User: What is the target?

Model: It is a YchJ family protein from an uncultured Ilyobacter species, possibly a single domain of it.

User: Here is its sequence: MTVCPCKSGKKYEECCKKYIKGTLLPPTAELLMRSRYTAYTIGDIDYILETHDPETVSDISRDTVLAWSESSKWQGLEIVNIKSGKVRDKKGIVEFKVYYTVEEKNQVHHERSQFIKTKGRWYYHGWAK

And the starting nanobody, numbered sequentially: QVQLQESGGGLVQTGGSLRLSCKASGRTFLDYVMAWSRQAPGKQREFVASILPVPSLKYYSGSVKGRFTVSRDNAKETVYLQMNDLKPEDSAVYYCAAQRLSFFAFSRDRFDYWGRGTQVTVSS

Predicted starting complex, target first:
Amino acid sequence: MTVCPCKSGKKYEECCKKYIKGTLLPPTAELLMRSRYTAYTIGDIDYILETHDPETVSDISRDTVLAWSESSKWQGLEIVNIKSGKVRDKKGIVEFKVYYTVEEKNQVHHERSQFIKTKGRWYYHGWAK
Amino acid sequence: QVQLQESGGGLVQTGGSLRLSCKASGRTFLDYVMAWSRQAPGKQREFVASILPVPSLKYYSGSVKGRFTVSRDNAKETVYLQMNDLKPEDSAVYYCAAQRLSFFAFSRDRFDYWGRGTQVTVSS
Repeated sequence: MTVCPCKSGKKYEECCKKYIKGTLLPPTAELLMRSRYTAYTIGDIDYILETHDPETVSDISRDTVLAWSESSKWQGLEIVNIKSGKVRDKKGIVEFKVYYTVEEKNQVHHERSQFIKTKGRWYYHGWAK
Repeated sequence: QVQLQESGGGLVQTGGSLRLSCKASGRTFLDYVMAWSRQAPGKQREFVASILPVPSLKYYSGSVKGRFTVSRDNAKETVYLQMNDLKPEDSAVYYCAAQRLSFFAFSRDRFDYWGRGTQVTVSS
């Protein structure tokens, strides 16, 4: 039994796996955020690129994303706040904290992120204004 | 938001060495990929080296690979460029640059913040 890395309290198989494997699309910005975090913890870089805003994904260096994913010890995800991003919305903001270890030191990445829904699919856009 | 201050430039003879420093302030240093670029008179700014915060991965342009070493001290919020075996074509204004990490995205080629630069002059 493996609890989902995203800290939802559900098993991975009942939480992020269906989104990462592509059997279902995440219906909300929060679920996309959780699935992208989980994908980082397991090194599924294809999922990260496929769910990034298509207008800016060409800026992303695959090898640096992979190296980041592999070099950090991921400790958890905390969803701090959600503004919109529900099933019927086209935009949403998810504020989150990622806890991780680098060079034996605990770190926190705190981000307030914009998500957008285009043609029925949620994408990570970047930092919210 | 982020301010970058380069230091360590100067005049050096061919074959010599210099160490550049760039102090970052204003936000958490681990939020940033740090880089060095340079611009010689009449030429376009060109990439020199970059270093990620986690896991401190490093990238170099072909013209400096093997001669220059980028490093960072996260506790001092400082990035360094050790330049060895310097050549006249290395003469330029060297700029420190930074890109704010999006947790799930990182661009190799685009930087949001730039320092004012420090002059490096390599004499024959």

Where is the site?

Model: It spans target helices bearing Y37, Y40, T64 and W68, and strands bearing F96, Y124 and W127. The nanobody approaches with CDR2 and CDR3. All structures and binding changes here are computed, not measured. Each step mutates the template, the best design so far.

User: Does L30->I + V54->W + R108->N weaken or strengthen the grip?

Model: Neither: the predicted grip is essentially unchanged. CDR1 position 30 hardly participates, W54 trades contact with target V102 for glancing touches, and N108 loses the salt bridge to target D63. That bridge seems dispensable, and the starting design remains the template.

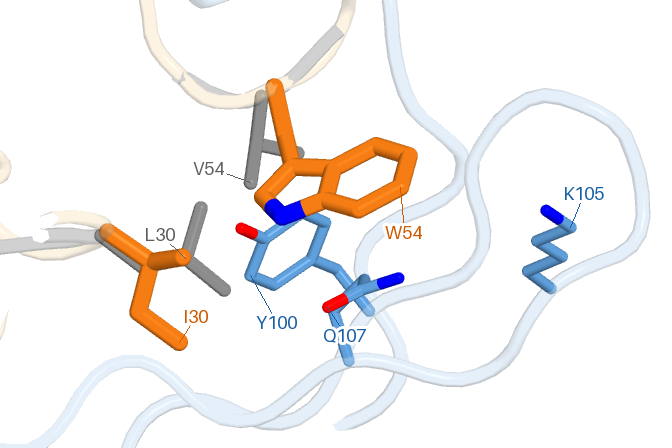
V54->W and L30->I near target Y100, K105 and Q107, with the old binder overlaid on the new pose, old side chains gray, new ones orange and target residues blue. Dashes in these pictures mark polar contacts in a single prediction; the text goes by what most predictions agree on, which may be fewer bonds.

User: Does L52->D + F103->Q + F104->N bind less or more avidly?

Model: Far less avidly, by prediction, with no reliable pose. The two CDR3 phenylalanines nestle against target Y37 and Y40, so polar replacements probably forfeit hydrophobic burial, though D52 may contribute.

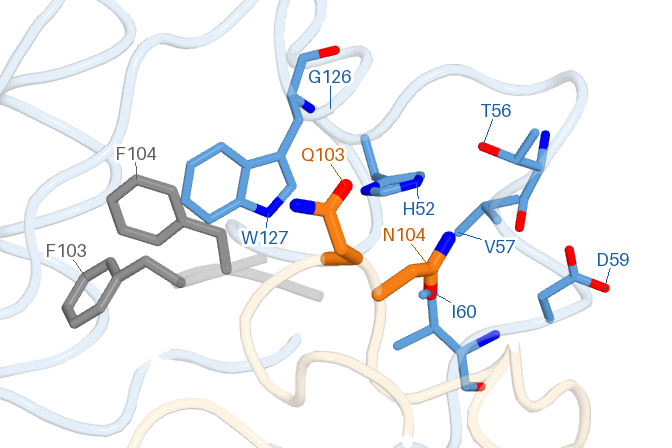
F103->Q and F104->N overlaid on the earlier pose, near target H52, I60 and W127.

User: How would F103->Y + F106->L + R108->L change the interaction?

Model: It is predicted to strengthen it, making this the template. Y103 keeps its aromatic surroundings, adding contact with target W68 and a backbone hydrogen bond to H109. L106 also reaches W68, while L108 rests against target S61 without a salt bridge. Better coverage of W68 may explain the joint gain.

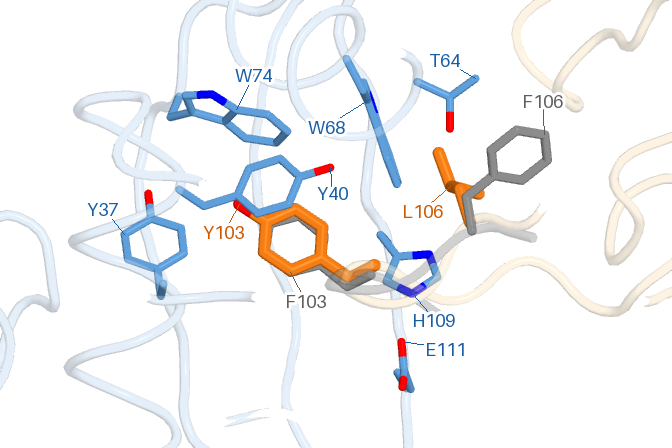
F103->Y and F106->L among target Y37, Y40, T64 and W68.

User: Should I expect S56->T + Y103->R + S107->N to leave binding intact?

Model: Expect a large change for the worse, with no dependable pose. Arginine would bring charge into the largely aromatic pocket around binder position 103, a likelier cause than the two milder mutations.

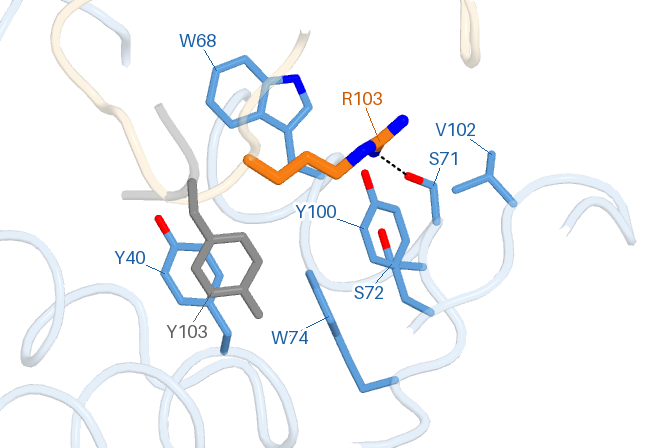
Y103->R near target Y40, W68 and W74.

User: What does L57->I + F104->G + S107->T do to the grip?

Model: The modelled grip stays about the same, and so does the template. Glycine gives up the ring's contacts with target M33, Y37 and F96. CDR2 may compensate: I57 reaches target A67, and binder V54 gains a backbone hydrogen bond to target Y100.

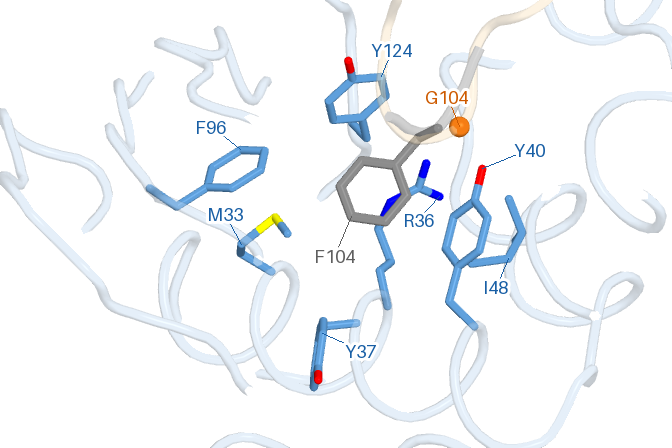
F104->G beside target M33, Y37 and F96.

User: Is L52->K + V54->S + S102->L a more or less avid binder?

Model: Much less avid in the prediction, which finds no convincing pose. Binder L52 and V54 give up hydrophobic side chains facing target W68 and V102, and leucine cannot reproduce the hydrogen bond from binder S102 to target Y124.

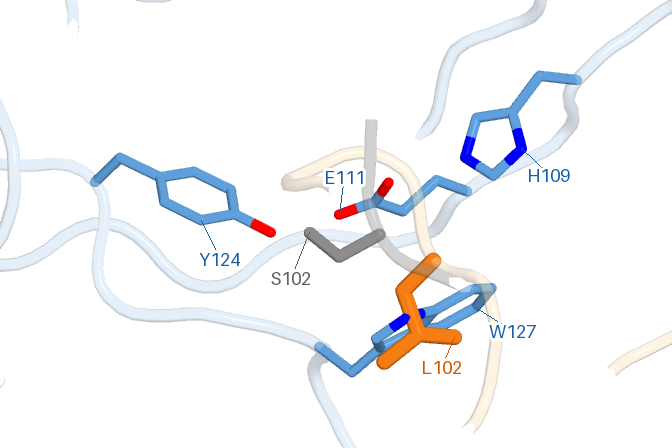
S102->L overlaid on the earlier pose, near target Y124 and W127.

User: How would R100->T + L106->N + L108->Y affect the interaction?

Model: It would likely weaken it greatly. T100 and Y108 keep their target partners, W127 and S61. N106, however, loses the backbone pairing with S61 and close contact with target T64 and W68, making it the main suspect.

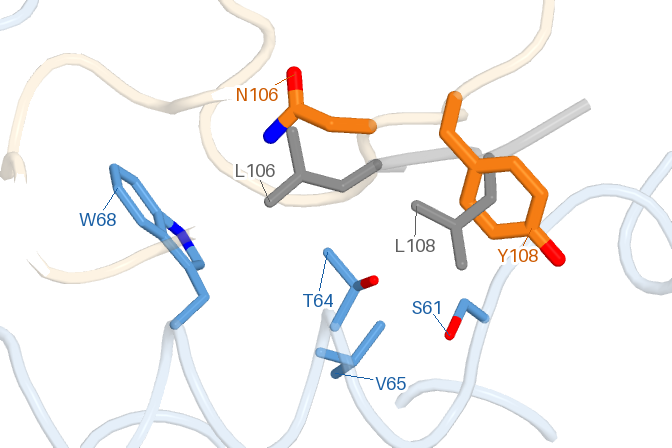
L106->N and L108->Y near target S61, T64 and W68.

User: Would L57->F + Y59->R + R110->P change binding?

Model: Yes, it is predicted to be far worse, with no settled pose. Proline removes binder R110's salt bridge to target D59 and may distort CDR3. The other mutations alter residues lying against the target's T64–W68 helix, so the cause is unclear.

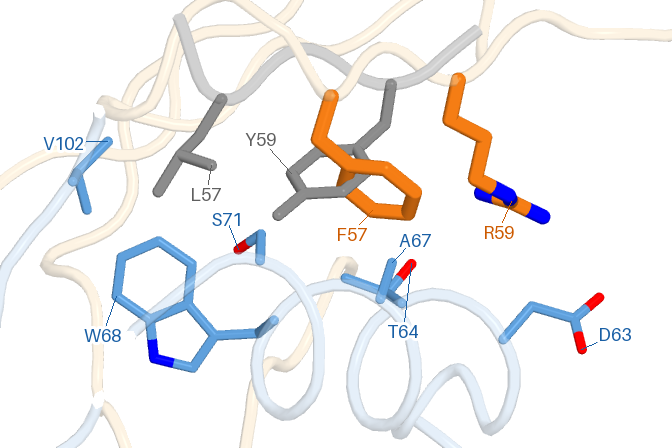
L57->F and Y59->R near target T64, A67 and W68.

User: Does S102->Y alone loosen or tighten the grip?

Model: It sharply loosens the computed grip, leaving no trustworthy pose. Serine hydrogen-bonds to target Y124. Tyrosine has a hydroxyl too, but its ring probably cannot fit, which could also explain the result with leucine.

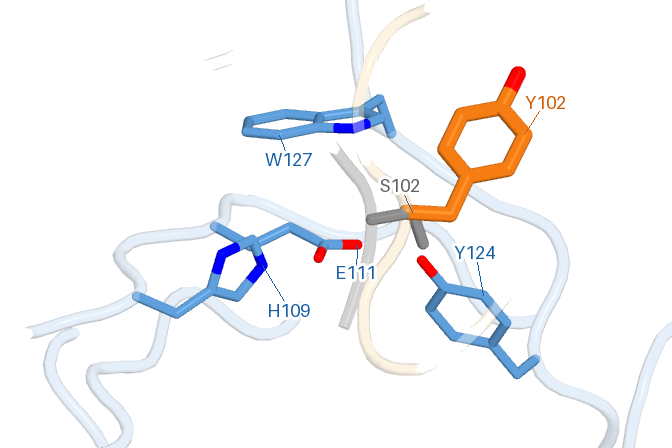
S102->Y near target H109, E111 and Y124.

User: How avidly does S107->T bind compared with the template?

Model: About equally, as modelled, so serine stays. Threonine preserves the hydrogen bond to the backbone of target D59, and its extra methyl adds no evident benefit.

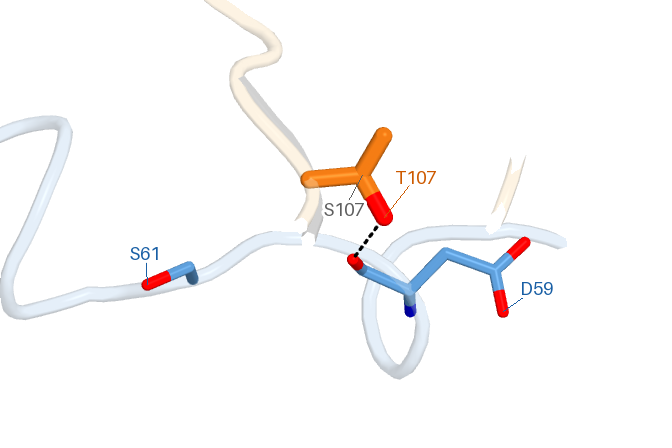
S107->T beside target D59 and S61.

User: What would S56->R + R100->K + Y103->S do to the interaction?

Model: It is expected to weaken it severely, and no credible pose emerges. Serine at binder position 103 would vacate the pocket lined by target Y40, F96 and V98, though the accompanying mutations could also matter.

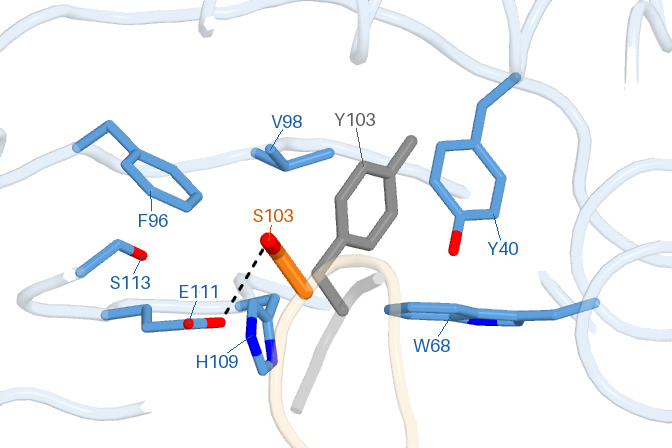
Y103->S near target Y40, F96 and V98.

User: Should S107->K leave binding intact or change it?

Model: Change it for the better, by prediction, and it joins the template. Lysine trades the hydrogen bond for side-chain contact with target D59. Positive charge plausibly suits that acidic neighbor, although no salt bridge appears.

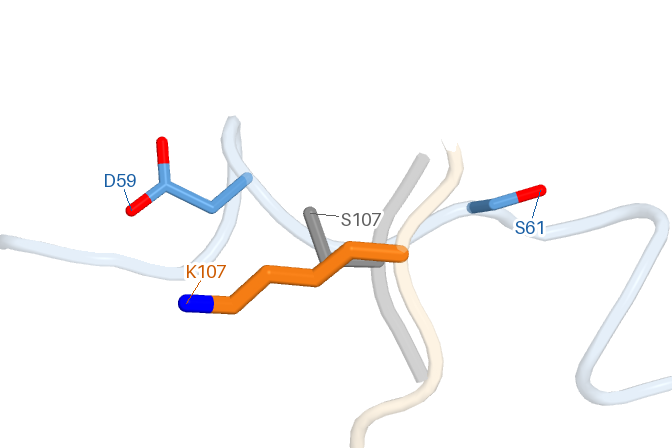
S107->K beside target D59 and S61.

User: Does F104->G by itself weaken or strengthen the grip?

Model: It weakens the predicted grip. The ring's snug fit against target M33, R36, Y37 and Y40 gives way to fleeting contacts, and binder S102 loses its hydrogen bond to target Y124.

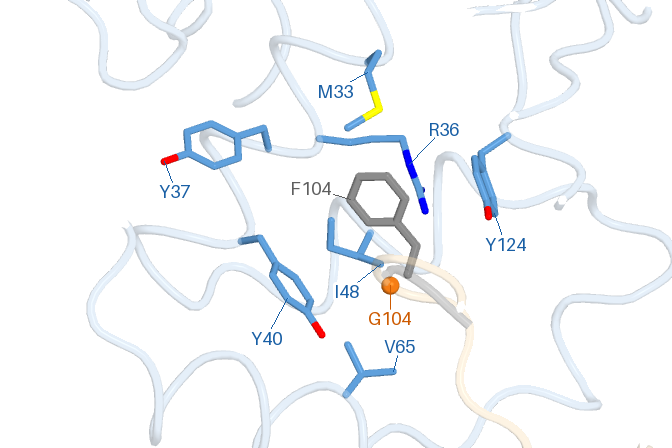
F104->G near target M33, R36, Y37 and Y40.

User: Does L57->I + F104->G + A105->G bind less or more avidly?

Model: More avidly, the prediction says, and this becomes the template. G104 forms a backbone hydrogen bond to target Y124, and binder Y103 forms one to R36. I57 extends from target V102 to A67, W68 and S71. Paired glycines may let CDR3 settle closer, but I57 could be just as important.

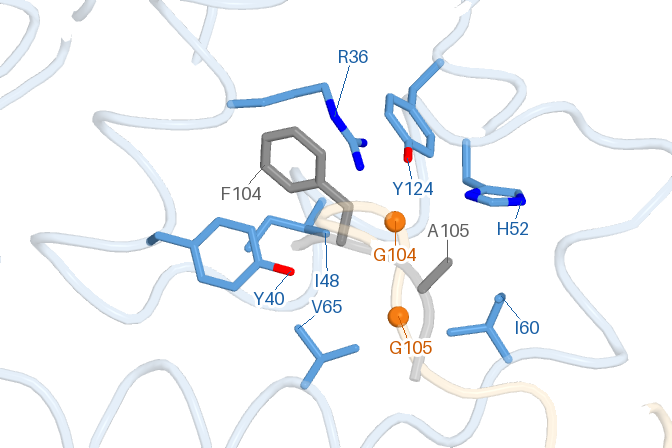
F104->G and A105->G near target R36, Y40 and Y124.

User: How would V54->L + S56->L + Y59->H alter the interaction?

Model: It would weaken it, as computed. L54 loses target Y100 and V102, L56 finds no lasting partner, and H59 lacks tyrosine's hydrogen bond to target D63. The original side chains apparently fit better.

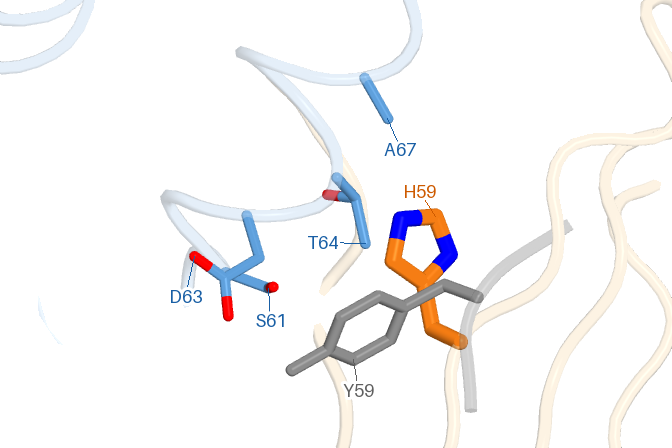
Y59->H near target D63 and T64.

User: Should I expect S56->A + I57->H + L101->F to change binding?

Model: Expect it to be much worse. H57 keeps only target A67, F101 loses target H109, and binder L52 slips off target W68. These surfaces seem to suit the aliphatic residues better than rings.

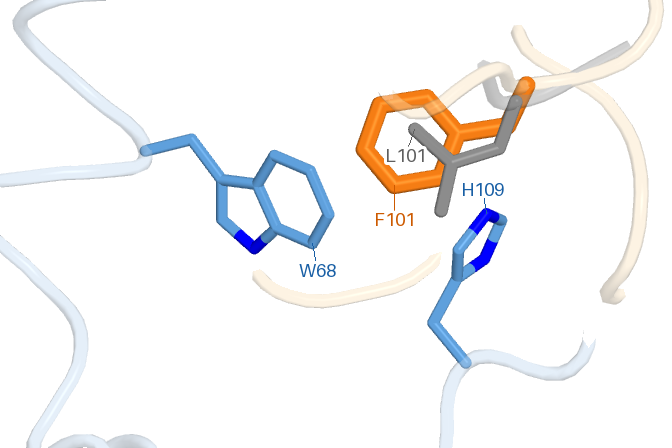
L101->F near target W68 and H109.

User: Does R100->N + G104->F + L108->A strengthen or weaken the grip?

Model: It greatly weakens the modelled grip, and the pose becomes uncertain. Phenylalanine served earlier templates but may no longer fit this loop. The shorter N100 and A108 could also lose target W127 and S61.

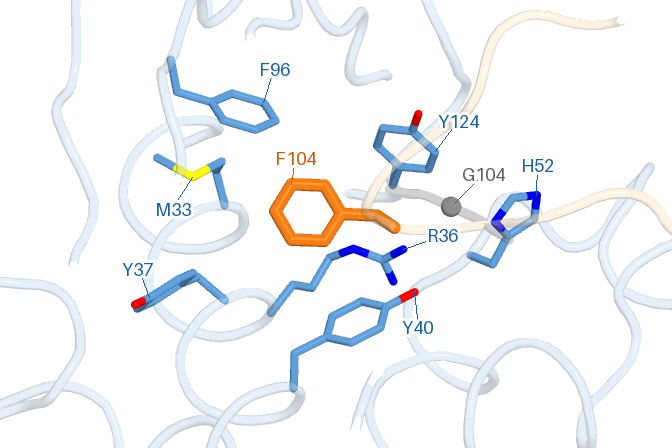
G104->F near target Y37, Y40 and Y124.

User: Is L101->I + K107->N + L108->Y less or more avid than the template?

Model: Far less avid, by prediction. I101 loses target H109, N107 drops its positive charge and contact with target I60, and several CDR2 contacts disappear. Y108 gains a hydrogen bond to target S61, apparently too little to compensate.

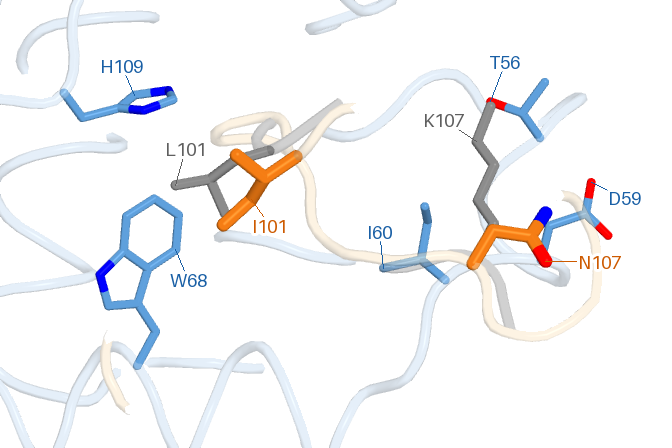
L101->I and K107->N near target D59, I60, W68 and H109.

User: Which design is best overall?

Model: The one carrying L57->I + F103->Y + F104->G + A105->G + F106->L + S107->K + R108->L. It has a confidently modelled interface and is predicted to bind far better than the start.

Its sequence is: QVQLQESGGGLVQTGGSLRLSCKASGRTFLDYVMAWSRQAPGKQREFVASILPVPSIKYYSGSVKGRFTVSRDNAKETVYLQMNDLKPEDSAVYYCAAQRLSYGGLKLDRFDYWGRGTQVTVSS

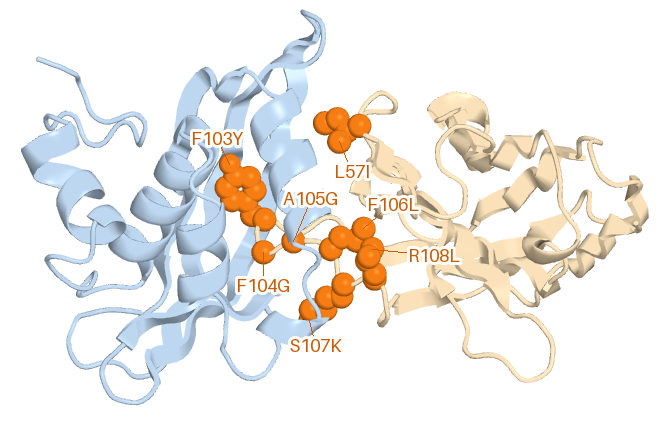
The final complex, with the target pale blue, the binder pale orange and side chains that differ from the start as orange spheres.

User: What does this target want from a binder?

Model: The predictions favor an aromatic anchor at binder position 103, among target Y37, Y40, W74 and F96, with a small serine at 102 bonding to target Y124. Aliphatic side chains at binder 52, 57 and 101 cover target W68, while V54 meets target Y100 and V102. Binder L106 pairs its backbone with target S61, Y59 bonds to target D63, and positively charged K107 and R110 face target D59.

They disfavor bulk at 102, and combinations that put nonaromatic polar or charged residues at 103, asparagine at 106 or rings at 57. Glycine at 104 depends on its companions: it costs predicted affinity alone, but belongs to the best design alongside G105 and I57.